The target was a GxxExxY protein from Bacteria, possibly one domain of a longer chain. The binder was a 94-residue minibinder.

Target sequence: MRQNALAWLWLMGVRLVPMLHKDLTQRVINAAKAVHAELGAGLSRAFYVKALEIELREAGLMAEVDKPVVVHYRGQKIGELGADICVDNAILVLCVEGDDVKPDEYGRLRALLKGLELEVGLLLRFNGARLDIRRVEALPKNKETAATE

Starting binder sequence: DINPDELDDQELMAISEDILIEAAEVGMKIEKLLKKGGDKKKLKKYKKKVKKLVKKYVKLMKTDKIDPDKWKDLYRVSKKYFKKAKKFLKKLEQ

In silico complex, binder last:
């Protein structure tokens, strides 16, 4: 039934693929919501990164803090970017400061995803009455998250 | 009953995908009944609207941030229309 519906949508020019790592990202989101509920807004990024690391590990997830991504140009190392947290070697997390999630944060997360050959990340902004959660995928390899045309 | 202002990006995308599946199921039922030679004019009218709604959802889902007001309006219109279409299709199958 669902497969027939996907085929119908494909004929309409819509390629709907399953949301990549949906269950894992949901577990990360739940952990982040717990952190926000407990700590509230107003702390520096470092507190939220550390608290989220704790919550993720309590949920049974592997969390690597400050994961470096080496950037090369013509085979030469030119620097490193940092991911705040890498979860289960699959999901990157950046904790965002300020009043809004700016476009350069999307670009930064996409660069990190490319460097680690990962496909999904989250931008999390704790500074506000509600946790601001943005799901970011690497550039669409198959162009089907929504119809690209 | 859904308040998009209380939903994150992942929740909005997931609901939008479910709605696209619902639209496809309605579209497939319409196409089956068209092959049987039923109320052709009215079936084509429903098919056209279903396709239009699908196109609008796809446009919203392409953005980095889904505008919750636009999504809410589209959601309300589409759920009402799919309910109407399903009633018509059920009546036609009897």
């Amino acid at each position: 039934m669902r497969q027939n519906a996907l085929a119908w949508l494909w004929l309409m020019g819509v390629r709907l693929v399953p949301m990549l790592h949906k269950d894992l990202t949901q577990r990360v989101i739940n952990a982040a919501k717990a952190v926000h509920a407990e700590l509230g807004a107003g702390l520096s990024r470092a507190f939220y990164v550390k608290a989220l690391e704790i919550e993720l590990r309590e949920a049974g997830l592997m969390a690597e803090v400050d994961k470096p991504v080496v950037v090369h140009y013509r085979g030469q190392k030119i620097g490193e970017l940092g991911a705040d947290i890498c979860v289960d070697n699959a999901i990157l997390v950046l904790c965002v400061e300020g009043d809004d999630v700016k476009p350069d944060e999307y670009g930064r997360l996409r660069a990190l995803l490319k460097g680690l050959e990962l496909e999904v990340g989250l931008l999390l902004r704790f500074n506000g009455a509600r946790l601001d959660i943005r799901r970011v995928e690497a550039l669409p390899k198959n162009k089907e998250t929504a119809a690209t045309e | 009953d859904i308040n998009p202002d209380e939903l994150d990006d992942q929740e909005l995308m997931a609901i939008s995908e479910d709605i696209l599946i619902e639209a496809a199921e309605v579209g497939m039922k319409i196409e089956k009944l068209l092959k049987k030679g039923g109320d052709k004019k009215k079936l084509k009218k429903y098919k056209k609207k279903v396709k239009k709604l699908v196109k609008k959802y796809v446009k919203l889902m392409k953005t980095d941030k889904i505008d919750p007001d636009k999504w809410k309006d589209l959601y309300r219109v589409s759920k009402k229309y799919f309910k109407k279409a399903k009633k018509f299709l059920k009546k036609l199958e009897q």

The starting design laid helix 1 and helix 2 against the target's first helix, the loop after it and part of the next helix. Binder L20, I21, A24 and M28 formed a greasy stripe over target residues such as A5, W8, L9 and L16. Binder Q10 hydrogen-bonded to target T25 and R135 and to the backbone of K22, while D8 formed a salt bridge with K33. From helix 2, K51 packed on M12 and V58 on V14. Binder K65 sat near R134, a pairing of like charges.

Each round tested one or more replacements on the reference, meaning the best design so far, and a variant became the new reference only if it ranked ahead. Every structure, gain, loss and tie described here was computed, not measured.

### Round 1: Q10N + D18Q + K62W

Three replacements went in together: Q10N and D18Q on helix 1, and K62W on helix 2. The variant was far inferior by the score, and the starting design stayed the reference. N10 kept its hydrogen bonds to target T25 and R135 but lost the one to the K22 backbone and the packing on M19, probably because asparagine is shorter. W62 gained contact with the target's tail at K143, T145 and A146. The contacts do not show which replacement did the damage.

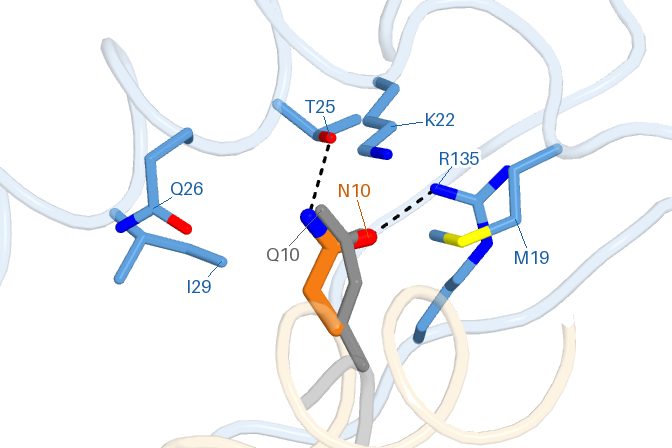
Close-up of Q10N, with the old side chain in gray, the new one in orange and target residues, including M19, K22, T25 and R135, in blue. Dashes in these pictures mark polar contacts in a single prediction; some don't hold up in repeat predictions, and the text doesn't count them.

### Round 2: E6Y

This round made a single replacement in the binder's first loop, E6Y. Predicted affinity fell sharply, and the reference stood. E6 had only grazed target R130. The variant gave no trustworthy placement, so Y6 had no contacts to read. One plausible factor is charge: tyrosine removed a negative side chain from beside a positive arginine.

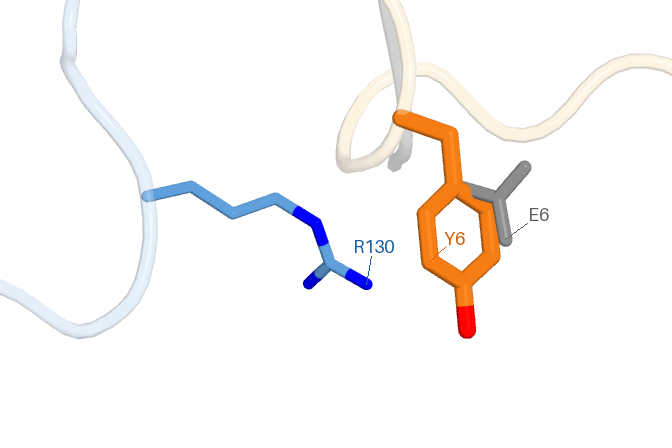
Close-up of E6Y, with target residue R130.

### Round 3: D8S + E17L + V54F

D8S changed the loop, E17L helix 1 and V54F helix 2. The combination came out far behind in the prediction and was dropped. In the reference, D8 bridged to target K33, E17 packed on L16, and V54 lightly touched W8, L9 and V14. The model could not settle on a binding arrangement for the variant. Serine, being uncharged, could not have kept the salt bridge, but the blame cannot be divided among the three.

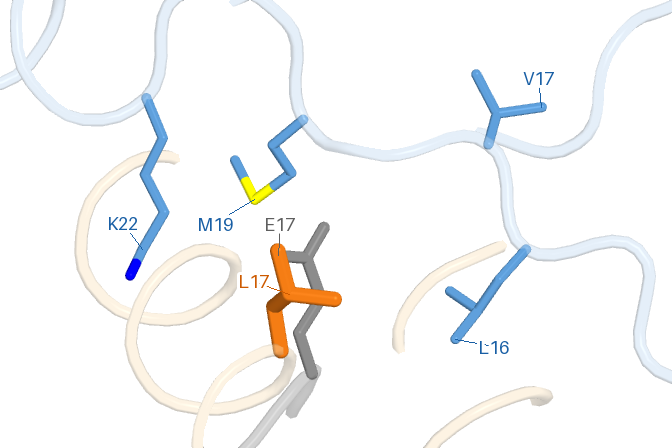
Close-up of E17L, with target residues L16, V17, M19 and K22.

### Round 4: A23M + E25R

Both replacements, A23M and E25R, fell on helix 1. The pair was expected to hurt binding badly, and the reference was kept. A23 had no lasting contact with the target, and E25 only brushed M1. Since the variant's pose was unreliable, the contacts leave this large loss unexplained.

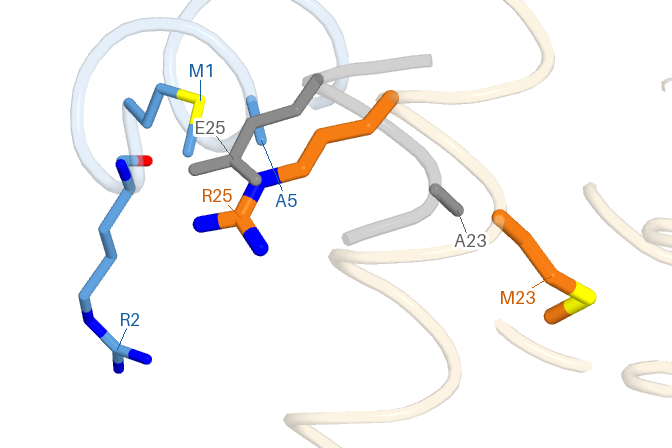
Close-up of E25R and A23M, with target residues M1, R2 and A5.

### Round 5: E17F + L20F

Two phenylalanines entered helix 1, as E17F and L20F. By the score the variant was far inferior, so nothing was carried forward. E17 had packed on target L16, and L20 on both L9 and L16. No dependable pose emerged for the pair. Crowding is a reasonable suspicion, since phenylalanine is bulkier than either side chain it replaced.

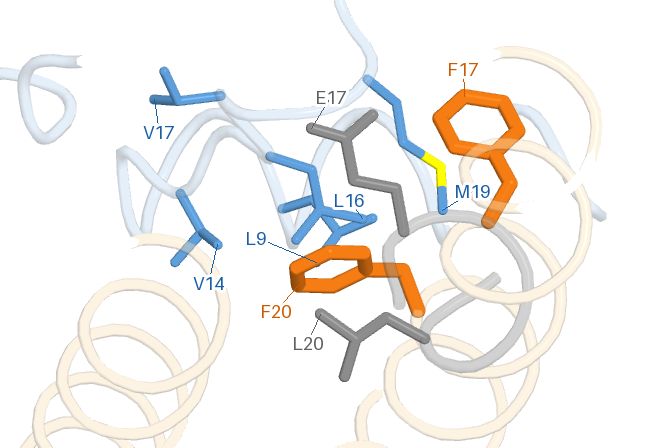
Close-up of L20F and E17F, with target residues L9, V14, L16, V17 and M19.

### Round 6: Q10V + L20V + K55R

Q10V and L20V altered helix 1, and K55R altered helix 2. Together they came out ahead in the prediction, and the variant became the new reference. V10 gave up the hydrogen bonds of Q10 and packed on target I29 and R135. V20 still covered L9 and L16, and R55 gained a hydrogen bond to the backbone of M12. Nearby, E11 now hydrogen-bonded to Q26, while the D8 salt bridge with K33 disappeared. Better greasy contact at position 10 may have helped, but the three shares cannot be separated.

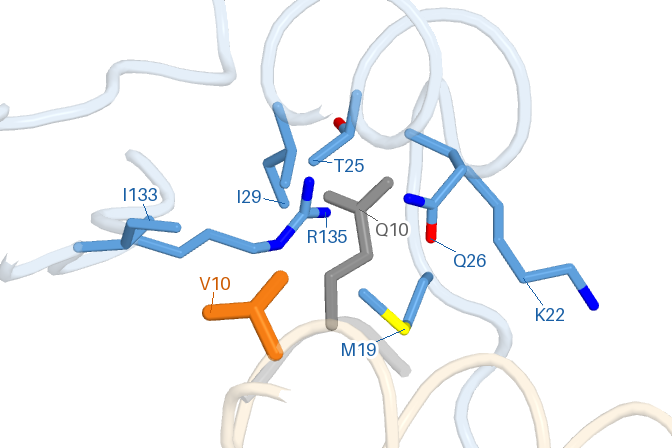
Close-up of Q10V, with target residues including M19, K22, T25, I29 and R135.

### Round 7: E11N + K47Y

E11N sat on helix 1 and K47Y on helix 2. Predicted affinity fell a long way, and the reference was unchanged. E11 had held target K33 through a salt bridge and Q26 through a hydrogen bond, and K47 had packed on M12. The variant's binding mode could not be modelled with confidence. Asparagine is neutral, so the loss of the salt bridge is a likely contributor, though K47Y may share the blame.

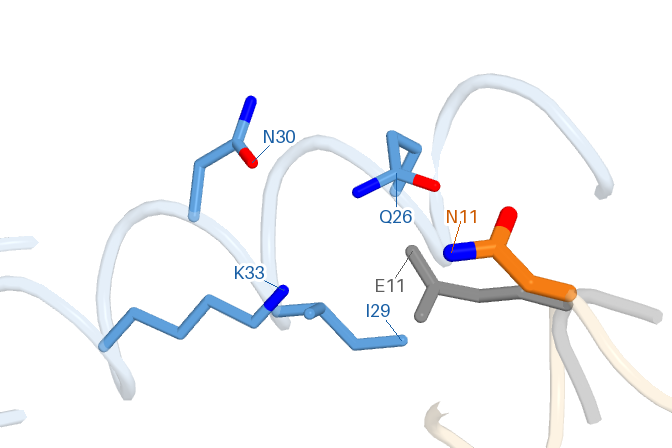
Close-up of E11N, with target residues Q26, I29, N30 and K33.

### Round 8: V10R + R55Q

V10R put a charge on helix 1, and R55Q removed one from helix 2. The variant was far inferior by the score and was discarded. R10 lost the packing on target I29 and kept only R135, a residue of the same charge, so repulsion may have played a part. Q55 lost the hydrogen bond to the M12 backbone. Either change could have contributed.

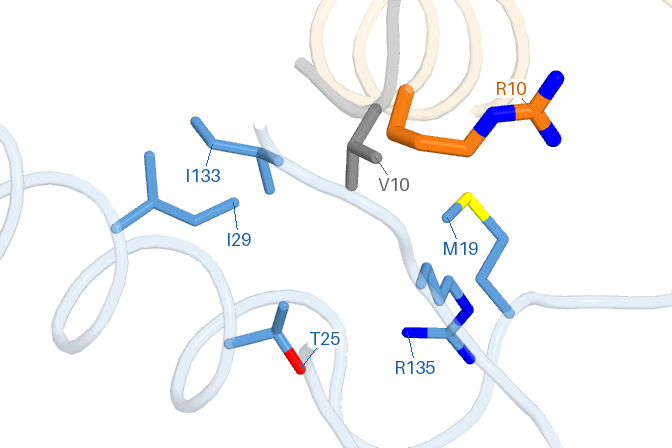
Close-up of V10R, with target residues M19, T25, I29, I133 and R135.

### Round 9: V54I

V54I, on helix 2, was the only replacement. It came out behind in the prediction, by a plain margin, and the reference held. V54 had packed on target V14, while I54 made no lasting contact. K47 and K51, on the same helix, also lost their packing on M12, and E31 gained a hydrogen bond to W8. Perhaps the slightly larger isoleucine fitted less well and disturbed the helix around it.

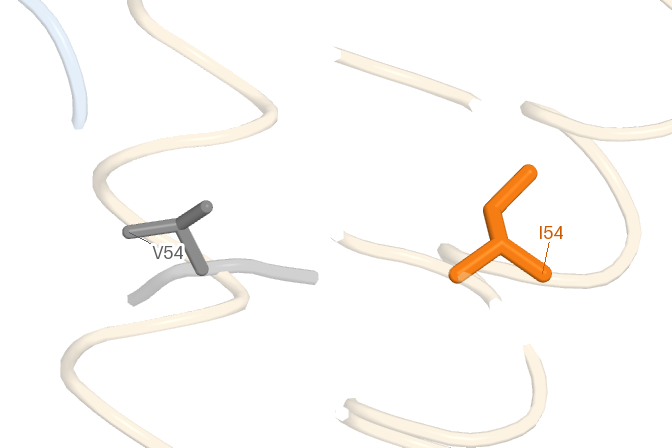
Close-up of V54I, with the old binder laid onto the new pose; no target residue is close enough to be drawn.

### Round 10: E31P + K47R + V54S

E31P fell on helix 1, while K47R and V54S fell on helix 2. The score barely distinguished this variant from the reference, which was retained. P31 lost the faint touch of E31 on target W8 and M12. R47 packed on both of those residues, and S54 still packed on V14. Elsewhere R55 lost its hydrogen bond to the M12 backbone while K51 gained one. These exchanges may roughly have cancelled out.

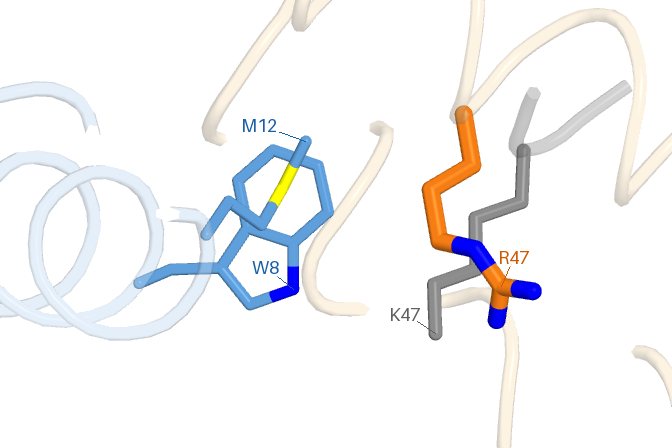
Close-up of K47R, with target residues W8 and M12.

### Round 11: E6S + V10L + A24S

E6S lay in the loop, with V10L and A24S on helix 1. The trio was inferior by the score, and the reference remained. The replaced positions kept their contacts: S6 still made a backbone hydrogen bond to target K33, L10 added M19 to its packing, and S24 still lay against A5, W8 and L9. Serine's polarity is a poor match for that greasy surface, which may have cost something, but the contacts do not settle the matter.

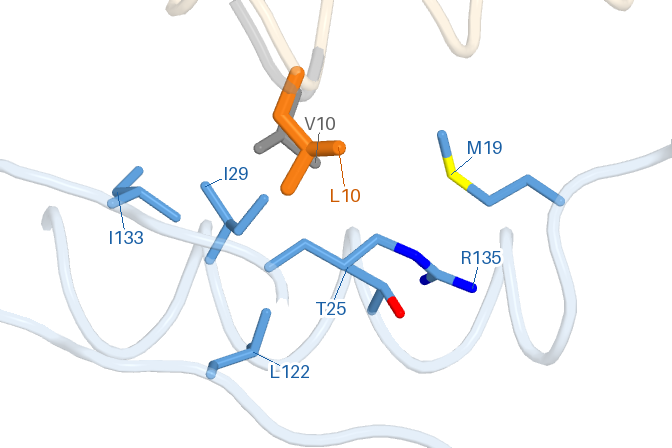
Close-up of V10L, with target residues including M19, I29, I133 and R135.

### Round 12: I21G + V54L + V58P

I21G altered helix 1, and V54L and V58P altered helix 2. This set was expected to hurt binding severely, and it was not adopted. I21 had packed on target A5, L6 and L16, V54 had packed on V14, and V58 had lightly touched V14 and R15. The prediction offered no reliable interface for the variant. Glycine has no side chain to fill the place of I21, a probable part of the loss.

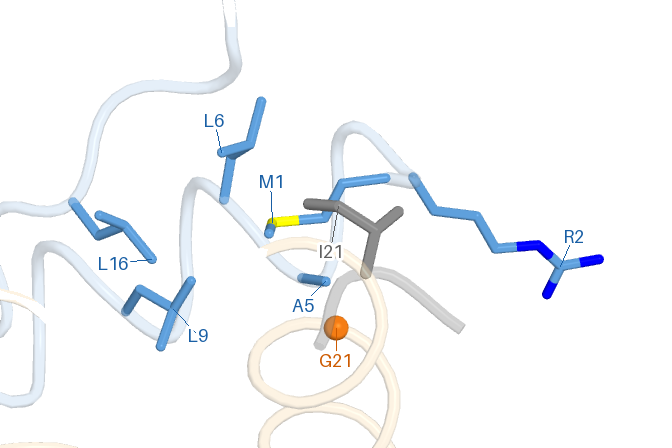
Close-up of I21G, with target residues including R2, A5, L6, L9 and L16.

### Round 13: R55H

R55H was a lone replacement on helix 2. Its predicted affinity rose, and it became the new reference. H55 kept the hydrogen bond to the backbone of target M12 and also packed on V14, while M61 let go of L16. The likely benefit is that histidine's aromatic ring could add greasy contact without giving up the polar one.

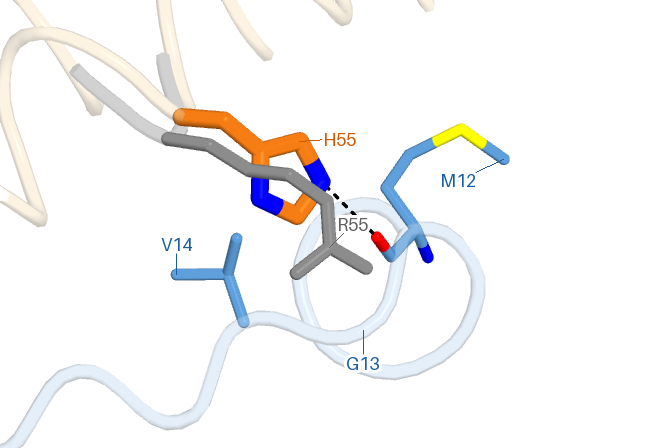
Close-up of R55H, with target residues M12, G13 and V14.

### Round 14: A14G + K62M

A14G trimmed helix 1, and K62M changed helix 2. The variant came out behind in the prediction, so the reference stayed put. A14 had packed on target M19 and K22, whereas G14 hardly met them. Position 62 had no lasting contact before or after. Loss of alanine's small nonpolar group is therefore the likelier cause, though the pair was never split.

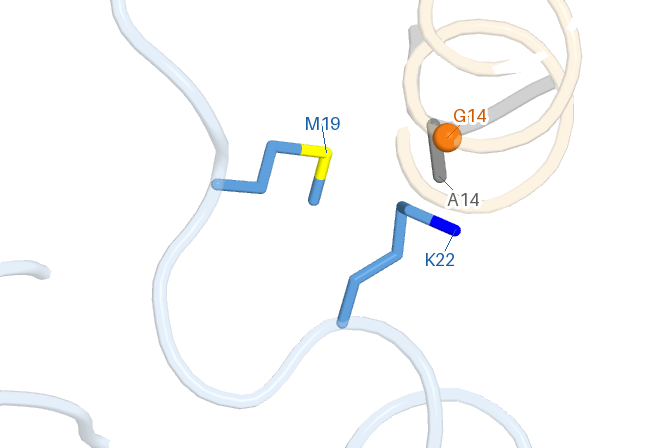
Close-up of A14G, with target residues M19 and K22.

### Round 15: K47E + H55R

Both replacements, K47E and H55R, were on helix 2, and the second restored arginine. The variant was superior by the score and became the reference. R55 kept the hydrogen bond to the target's M12 backbone and exchanged packing on V14 for packing on M12. E47 only skimmed W8, where K47 had packed on M12. Nearby, E31 hydrogen-bonded to W8, K51 packed on W8, and V54 packed on M12. This design differed from the round 6 reference only by K47E, so the successive rankings favored that change, though E47's own contacts do not explain why.

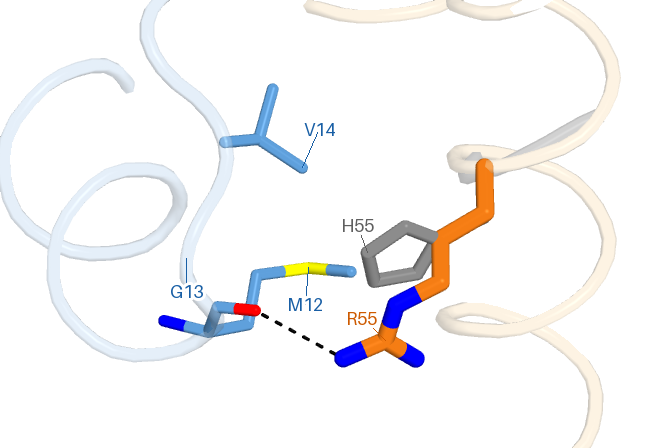
Close-up of H55R, with target residues M12, G13 and V14.

### Round 16: V54I + A85V

V54I returned on helix 2, this time with A85V on helix 3. Predicted affinity dropped steeply, and the reference was kept. V54 had packed on target M12, while A85 had no lasting contact. The variant could not be placed with any certainty. The extra bulk of isoleucine may again have fitted poorly, but the contacts cannot say what A85V added.

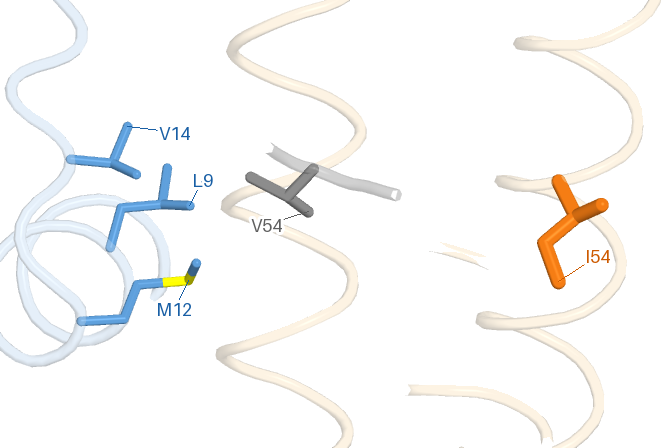
Close-up of V54I, with the variant laid onto the earlier design's pose and target residues L9, M12 and V14.

### Round 17: S16T

S16T was a single replacement on helix 1. The score came out essentially level, and the reference was not changed. Neither S16 nor T16 held any lasting contact with the target, which fits the neutral result. M13 lost its packing on target M19, with no visible cost.

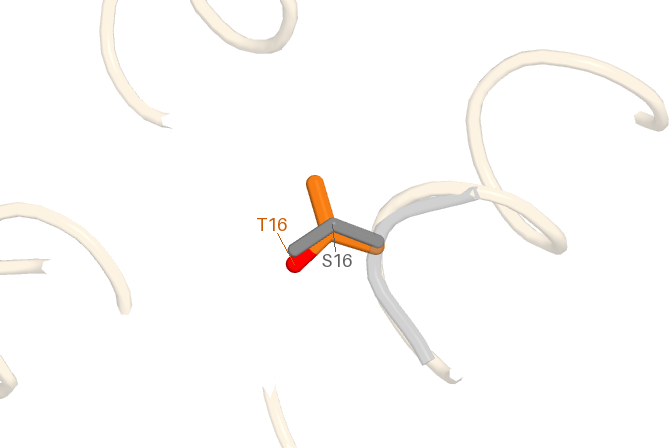
Close-up of S16T; no target residue is close enough to be drawn.

### The final design

The best design was the one from round 15. It carried Q10V, L20V, K47E and K55R relative to the start, and was far superior to it by the score.

Final binder sequence: DINPDELDDVELMAISEDIVIEAAEVGMKIEKLLKKGGDKKKLKKYEKKVKKLVRKYVKLMKTDKIDPDKWKDLYRVSKKYFKKAKKFLKKLEQ

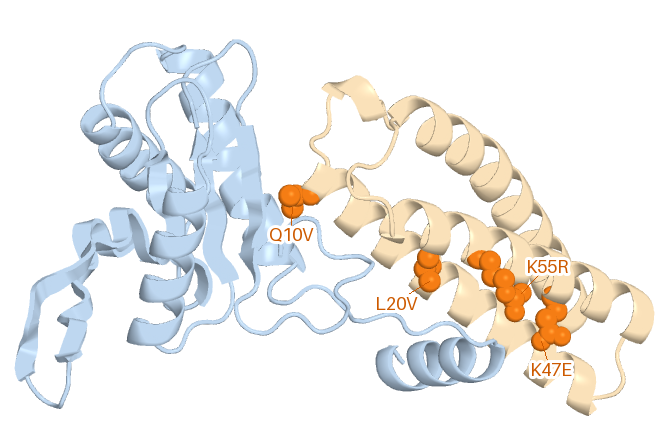
The whole final complex, with the target in pale blue, the binder in pale orange, and the side chains that differ from the start as orange spheres.

### What this target wants from a binder

The predictions favor a greasy stripe along helix 1, edged with negative charge. V20, I21, A24 and M28 covered the target's first helix around A5, W8 and L9. Position 10 seemed to suit valine, against I29 and R135; asparagine, leucine and arginine all appeared in losing combinations. A14 was best left as alanine.

Acids suited the target's basic residues. In the final model E11 paired with K33, and E17 with R2 and K22. Every variant that replaced either one ranked far behind, though always with other changes present. E6 also looked worth keeping: tyrosine alone was heavily penalized there.

On helix 2, position 55 favored a side chain able to hydrogen-bond to the M12 backbone. Arginine and histidine both did so, and the better choice may depend on its neighbors. Position 54 favored valine: isoleucine lost even on its own, larger side chains lost in combinations, and serine appeared in a near tie. Glutamate was favored at position 47, for reasons the contacts leave open.

What to avoid, then, is added bulk at positions 54 and probably 20, positive charge at position 10 facing R135, and neutral substitutes for E11 or E17. Contact alone is a poor guide: L10 touched more of the target than V10, yet its variant ranked lower.